Substitutions in a nanobody against a transcriptional regulator

The target is a transcriptional regulator from Actinomycetes.

Target sequence: MSQATRWFARPYVAAESLDELRGPTRGTLTLPRRLDWGPRRPFDLNNDRHLVIMYETVLNEARQIEDVRQYINKQILVRLWDRLTLPPDVRRLWEERIPELRKRSAA

Starting nanobody, numbered sequentially along the chain: QVQLVESGGALVQPGGSLRLSCAASGFTSPIFSMRWYRQAPGKEREWVAGMRVKYGTISYEDSVKGRFTISRDDARNTVYLQMNSLKPEDTAVYYCNVQADRFYWGQGTQVTVSS

Co-folded model of the target and the binder:
């Protein structure tokens, strides 16, 4: 079977509940290369612009559940959700599993 | 339907140049990133270069920085990888990857750098 003509469908990863999401809320961190390809860059968790970029990066690139549990914090995720630019399939997956994220609605 | 088609791979001598192309068609969702990966025989696929669309960021793996240039031609929906000063360790199948509503991969194009 040739895989040359097949789309590689890597599933996006989402938590089953907000309570799994115990990521840090303060300080500075650098994501591992598996999540943030390219030159290493630190994120200041007190800076909302940095948080938006970091959360988009983790949610897009996560390949296993620990990638989200370790870096995403539930209070921050709920606060930022409407500001994240995510692929529709990522946004849909998370909102299906965690309906609380859907409160600000559709679009 | 979405398709990615790489081209431009060839056999070249050390020090030579190649330009790889990745023609994209059928995208109806926003594109978030475009990347080049490569895979040498017996090795894992490794990231080479990429661009993040929202933030306008272009970045390169250390071993290719200064030699490779990624670029995009929106009119042709094509991503390029200009490869200069090629070395035998650059020998690999090169893959285009586009992130949109999901991740899409091309079929790959072979680059061989040998005397």
């Amino acid at each position: 079977m040739s895989q040359a003509t097949r789309w590689f469908a890597r599933p996006y990863v989402a938590a089953e509940s907000l309570d799994e999401l115990r990521g840090p809320t303060r300080g500075t961190l650098t994501l591992p290369r598996r999540l943030d390809w390219g030159p290493r860059r630190p994120f200041d968790l007190n800076n909302d612009r940095h948080l938006v970029i970091m959360y988009e990066t983790v949610l897009n690139e996560a390949r296993q559940i620990e990638d989200v549990r370790q870096y995403i914090n539930k209070q921050i995720l709920v606060r930022l959700w409407d500001r994240l630019t995510l692929p529709p399939d990522v946004r849909r997956l998370w909102e299906e599993r965690i309906p609380e994220l859907r409160k600000r609605s559709a679009a | 339907q979405v398709q990615l088609v790489e081209s431009g791979g060839a056999l070249v001598q050390p020090g030579g140049s190649l330009r790889l192309s990745c023609a994209a068609s059928g995208f109806t969702s926003p594109i978030f990133s475009m990347r080049w990966y490569r895979q040498a025989p017996g090795k894992e696929r490794e990231w080479v270069a990429g661009m993040r669309v929202k933030y306008g960021t272009i970045s390169y793996e250390d071993s290719v920085k200064g030699r490779f240039t990624i670029s995009r031609d929106d009119a042709r929906n094509t991503v390029y990888l200009q490869m200069n000063s090629l070395k035998p360790e650059d020998t690999a199948v090169y893959y285009c990857n586009v992130q949109a509503d999901r991740f899409y991969w091309g079929q790959g194009t072979q680059v061989t750098v040998s005397s």

All structures and binding effects here are computed rather than measured, so read each as a prediction.

1. Q: Is the Ser33→Gly, Ser59→Gly variant predicted to bind less well than the starting design, our first incumbent? A: Yes, less well. Binder Ser33 in CDR1 rests against target Trp37, and binder Ser59 in CDR2 against target Pro39. The glycines give up these contacts and the pose shifts, with binder Arg52 trading its salt bridge to target Asp36 for one to Glu61.

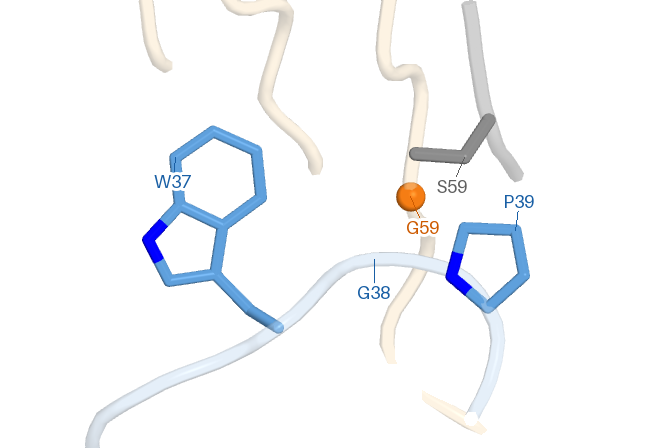
Ser59→Gly beside target Trp37, Gly38 and Pro39, with the old side chain gray, the new residue orange and the target blue. In every panel, a dashed line is a polar contact in that particular model; the discussion ignores those that don't recur across predictions.

2. Q: In the model, do Phe32→Thr and Asp101→Tyr tighten or loosen the complex? A: They loosen it greatly. Binder Phe32 in CDR1 lies against target Leu86 and Pro87, while binder Asp101 in CDR3 sits near the like charge of target Asp89. The variant has no reliable pose; lost aromatic packing or added bulk could be responsible.

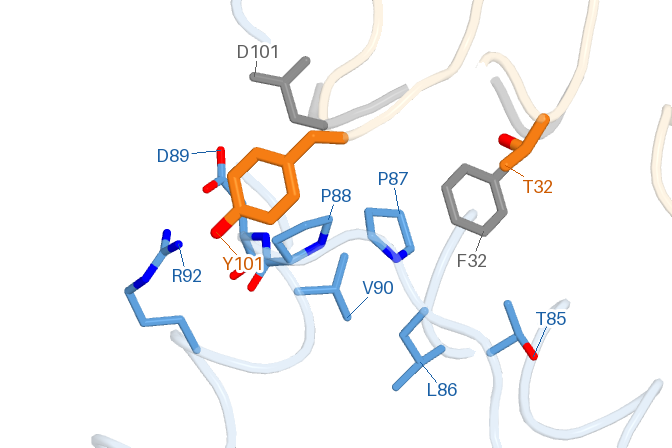
Phe32→Thr and Asp101→Tyr, laid onto the incumbent's pose, near target Leu86, Pro87 and Asp89.

3. Q: Would Gln99→Leu with Asp101→Asn help or hurt the predicted interaction? A: Help, and this variant becomes the incumbent. In CDR3, Leu99 keeps glutamine's contact with target Asn60 and adds target Pro87. Binder Asn101 hydrogen-bonds to target Asp89, where two negative charges previously faced each other. Nonpolar packing and relief of repulsion may both contribute.

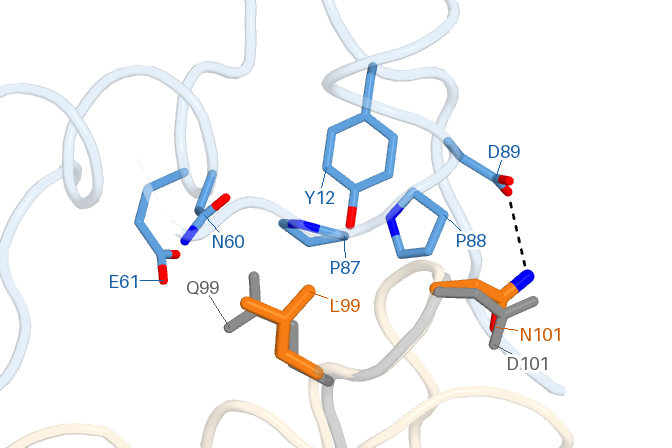
Gln99→Leu and Asp101→Asn near target Asn60, Pro87 and Asp89.

4. Q: Does Phe103→His improve or worsen computed binding? A: It improves it, and His103 is carried forward. The CDR3 phenylalanine leans on target Asn60 and Glu61, whereas histidine hydrogen-bonds to Glu61 and the Asn60 backbone. A polar ring seems better suited to this polar patch.

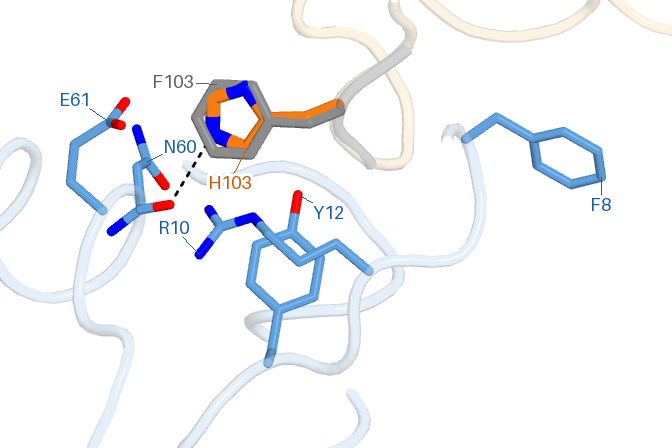
Phe103→His near target Tyr12, Asn60 and Glu61.

5. Q: With Phe32→Tyr and Arg52→Gln, would you expect a stronger or weaker binder? A: Much weaker, by prediction. Binder Phe32 covers target Thr85 through Pro88. In CDR2, Arg52 forms a salt bridge with target Asp36, lies against target Trp37 and hydrogen-bonds to its backbone. The variant cannot be placed reliably, perhaps because glutamine lacks the charge, though tyrosine's hydroxyl may also interfere.

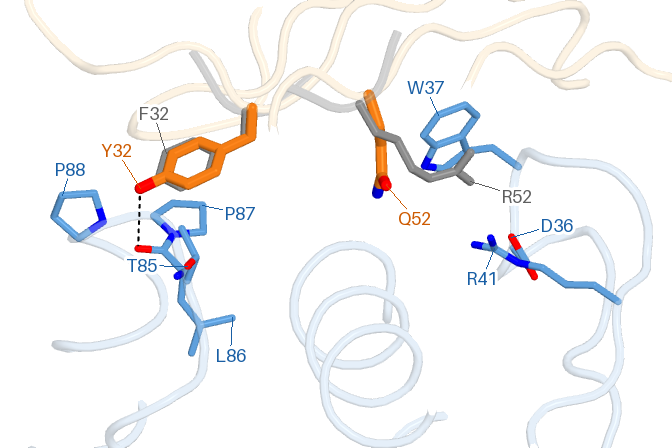
Phe32→Tyr and Arg52→Gln near target Asp36, Trp37 and Pro87.

6. Q: Which direction does predicted binding move with Tyr55→Asn? A: Sharply downward. Tyr55 in CDR2 touches Ile53 and hydrogen-bonds to Glu56 on a target helix. Asparagine is probably too short to do both, and no dependable pose emerges.

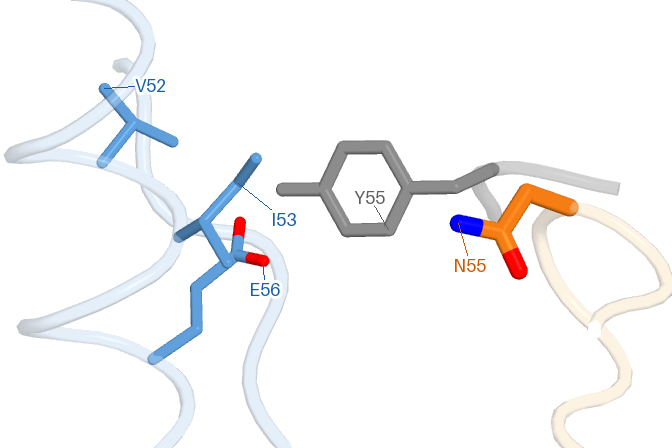
Tyr55→Asn near target Val52, Ile53 and Glu56.

7. Q: Is the Arg52→Ser variant expected to bind less well than the incumbent? A: Yes, far less well. The arginine's hold on target Asp36 and Trp37 gives way to an uncertain pose. This lone substitution suggests that its length and charge matter, despite the like charge of target Arg41 nearby.

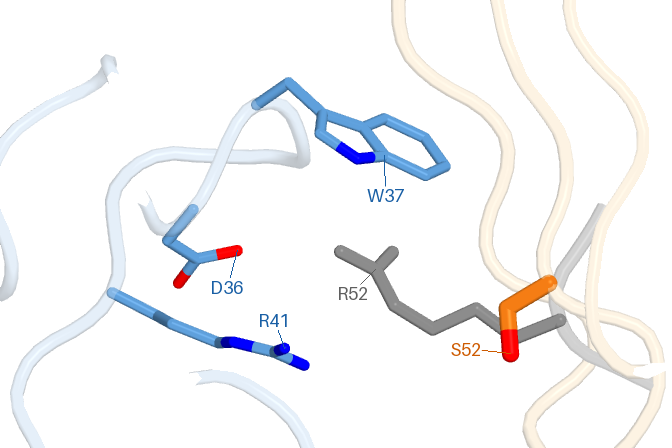
Arg52→Ser near target Asp36, Trp37 and Arg41.

8. Q: Do Arg52→Tyr and Asn101→Asp tighten or loosen the modelled complex? A: They loosen it severely, leaving no trustworthy pose. Tyrosine cannot replace the salt bridge to target Asp36. Binder Asn101 hydrogen-bonds to target Asp89 and, through its backbone, to target Tyr12; aspartate would presumably restore the repulsion with Asp89.

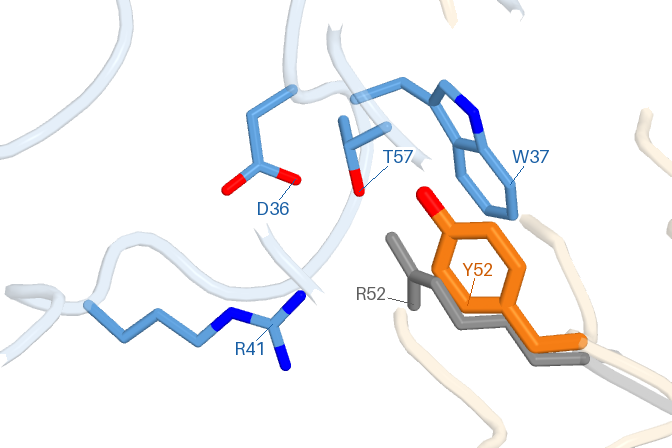
Arg52→Tyr near target Asp36, Trp37 and Arg41.

9. Q: Would Ser33→Arg help or hurt the computed interaction? A: Hurt, badly. The small serine fits against target Trp37, while the arginine variant finds no settled position. There may be too little room for a long side chain.

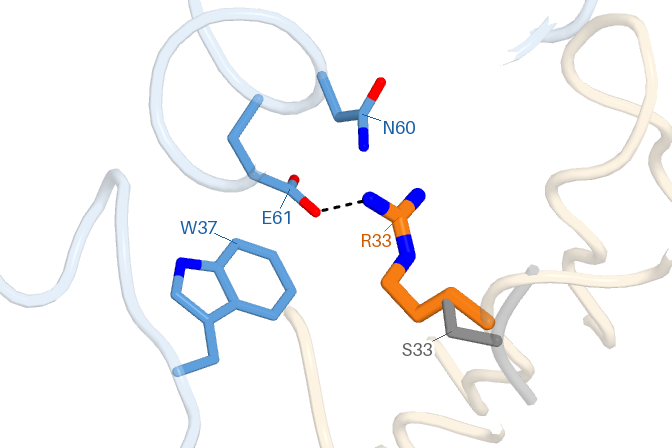
Ser33→Arg near target Trp37, Asn60 and Glu61.

10. Q: Can you tell whether Lys54→Arg improves or worsens predicted binding? A: It worsens it. Lys54 in CDR2 makes a salt bridge with target Glu56 and both touches and hydrogen-bonds to target Thr85. Here arginine retains only the packing against Thr85, suggesting that positive charge alone is not enough.

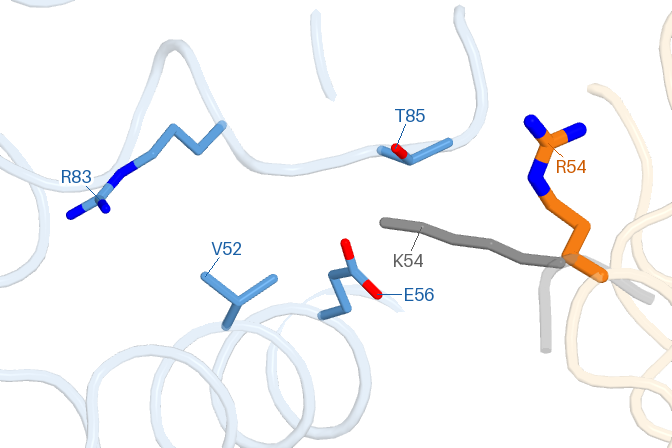
Lys54→Arg near target Glu56, Arg83 and Thr85.

11. Q: If Arg52→Tyr and Lys54→Ala were made, would the modelled binder be stronger or weaker? A: Far weaker. Both CDR2 charges that pair with target Asp36 and Glu56 are removed, which plausibly explains why the variant has no convincing pose.

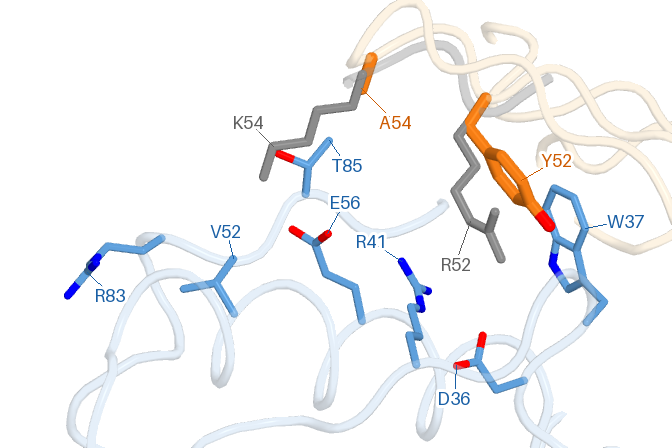
Arg52→Tyr and Lys54→Ala, laid onto the incumbent's pose, near target Asp36, Trp37, Glu56 and Thr85.

12. Q: Which way does computed binding move with Tyr104→Trp? A: Nowhere much, so the incumbent stays. Neither ring at this CDR3 position makes lasting contact with the target.

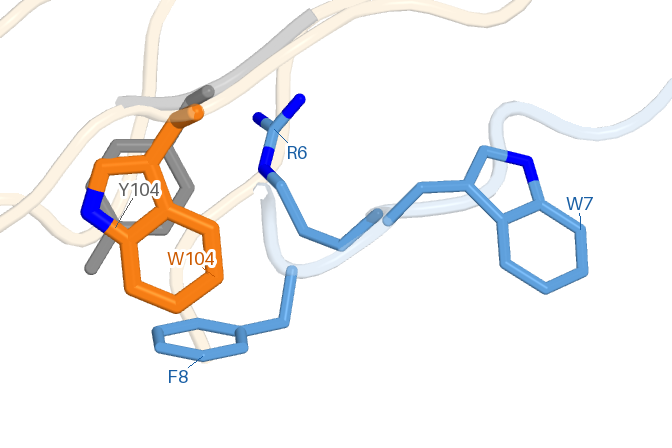
Tyr104→Trp near target Arg6, Trp7 and Phe8.

13. Q: Does the Ser33→Glu variant bind less well than the incumbent in the model? A: Yes, much less well. Glutamate keeps the contact with target Trp37 and even adds a hydrogen bond to it, but brings negative charge close to target Glu61. Binder Asn101 also loses its backbone bond to target Tyr12. Repulsion and extra bulk probably outweigh the gain.

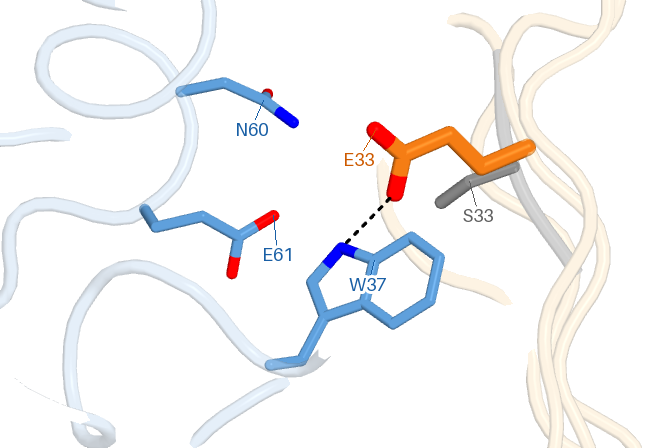
Ser33→Glu near target Trp37, Asn60 and Glu61.

14. Q: Is Arg35→Tyr predicted to tighten or loosen the complex? A: It loosens it greatly. Arg35 in CDR1 lies against target Trp37 and forms a salt bridge with target Glu61. Tyrosine cannot supply that charge, a likely reason the pose becomes unreliable.

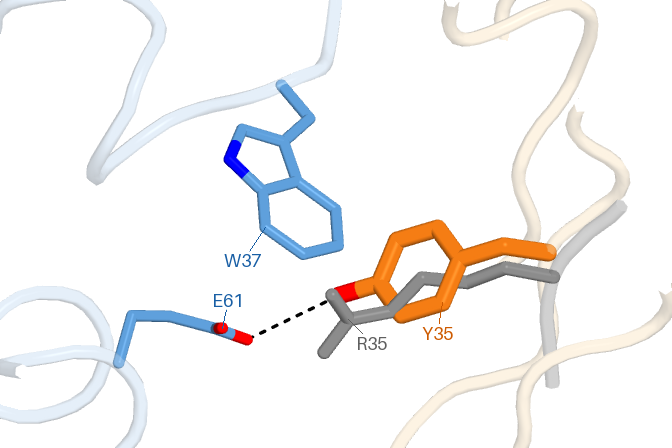
Arg35→Tyr near target Trp37 and Glu61.

15. Q: Would Arg102→Phe help or hurt the modelled interaction? A: Neither, really, and the arginine stays. Arg102 in CDR3 touches target Ala9 and Tyr12, while phenylalanine keeps only Ala9. Binder Leu99 meanwhile exchanges target Pro87 for Tyr12, so the changes may roughly cancel.

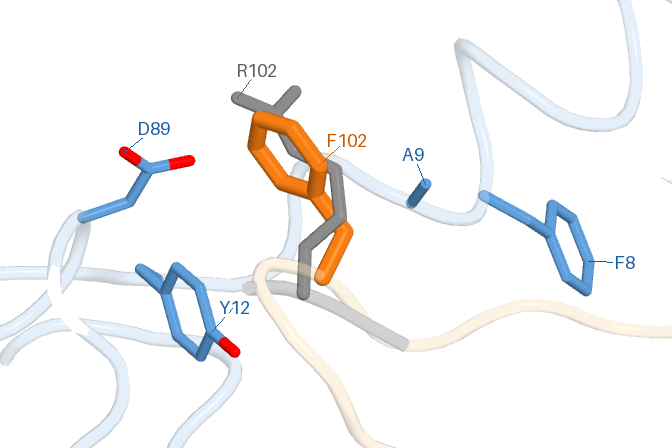
Arg102→Phe near target Phe8, Ala9 and Tyr12.

16. Q: Do Lys54→Arg and Ser59→Asn improve or worsen predicted binding? A: They worsen it greatly. This time Arg54 preserves lysine's contacts with target Glu56 and Thr85, and Asn59 still meets target Pro39. Binder Asn101 loses its backbone bond to target Tyr12, while binder Arg45 gains contact with target Trp7. These contacts do not explain so large a drop.

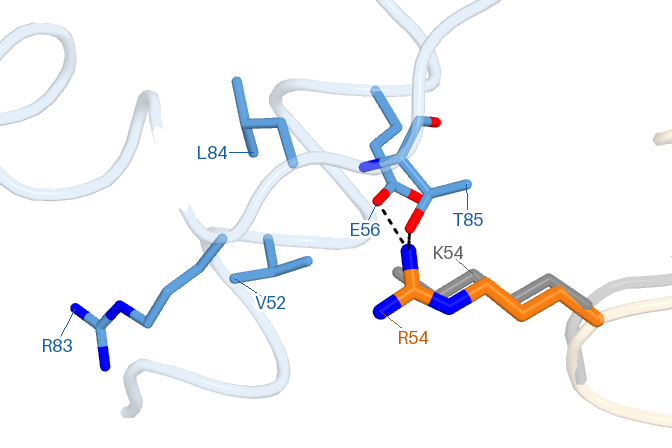
Lys54→Arg near target Glu56, Leu84 and Thr85.

17. Q: With Lys54→Ile and His103→Arg, is the predicted binder stronger or weaker? A: Much weaker. Ile54 only grazes target Glu56, losing the salt bridge and the contacts with target Thr85. Arg103 hydrogen-bonds to target Asn60 and Tyr12, but gives up target Glu61 and approaches the positive charge of target Arg63. Either substitution could be costly.

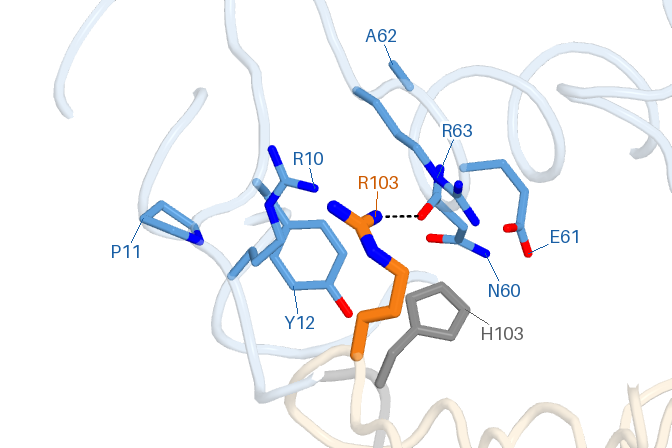
His103→Arg near target Tyr12, Asn60, Glu61 and Arg63.

18. Q: Which direction does modelled binding move with Gly50→Gln and Arg52→Val? A: Steeply downward, with no credible pose. Gly50 in CDR2 just brushes target Trp37, so glutamine may crowd that ring. Valine, meanwhile, cannot reproduce arginine's bonds to target Asp36 and the Trp37 backbone.

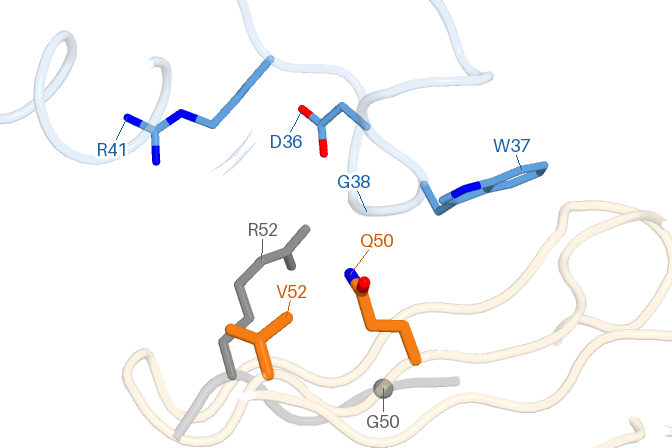
Gly50→Gln and Arg52→Val near target Asp36, Trp37 and Gly38.

19. Q: Is the Tyr104→Leu variant predicted to bind less well than the incumbent? A: No, better, and it becomes the incumbent. Leucine lightly brushes target Trp7, whereas tyrosine has no consistent contact. Binder Arg102 loses its contact with target Tyr12, and binder His103 its hydrogen bond to target Glu61, so the contacts leave the gain unexplained.

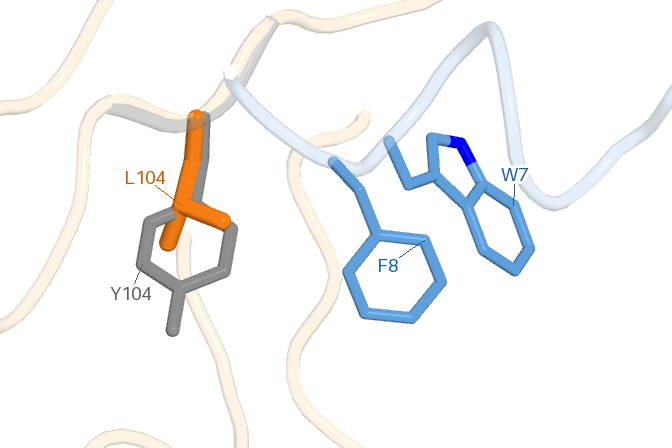
Tyr104→Leu near target Trp7 and Phe8.

The best design overall carries Gln99→Leu, Asp101→Asn, Phe103→His and Tyr104→Leu, all in CDR3. It is predicted to bind far better than the starting design, with a confidently modelled interface.

Final sequence: QVQLVESGGALVQPGGSLRLSCAASGFTSPIFSMRWYRQAPGKEREWVAGMRVKYGTISYEDSVKGRFTISRDDARNTVYLQMNSLKPEDTAVYYCNVLANRHLWGQGTQVTVSS

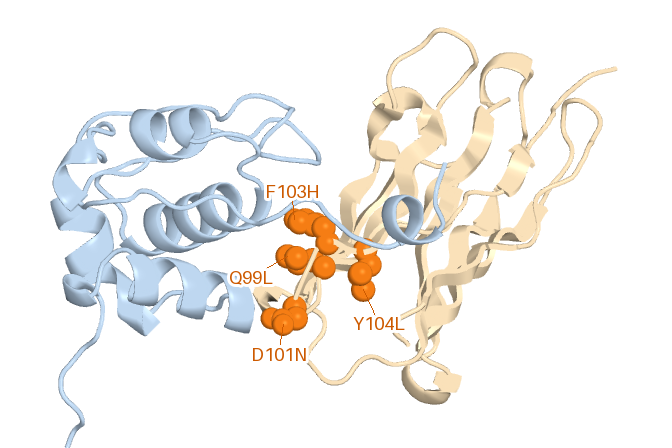
The whole final complex, with the target pale blue, the binder pale orange and side chains that differ from the start as orange spheres.

The predictions favor keeping CDR1 and CDR2 intact. Binder Arg35, Arg52 and Lys54 supply positive charges for target Glu61, Asp36 and Glu56, respectively. Both arginines join the small Ser33 and framework Trp47 around target Trp37. The binder's aromatic Tyr55 meets target Ile53 and Glu56, and its Phe32 covers target Thr85 through Pro87, although no variant tests Phe32 alone.

In CDR3, the predictions favor nonpolar Leu99 together with neutral Asn101 near target Pro87 and Asp89, a hydrogen-bonding histidine at 103 beside target Asn60, and leucine over an aromatic ring at 104. They argue against removing the binder's salt bridges, shortening Tyr55, placing long charged side chains at 33, or assuming that arginine can stand in for Lys54.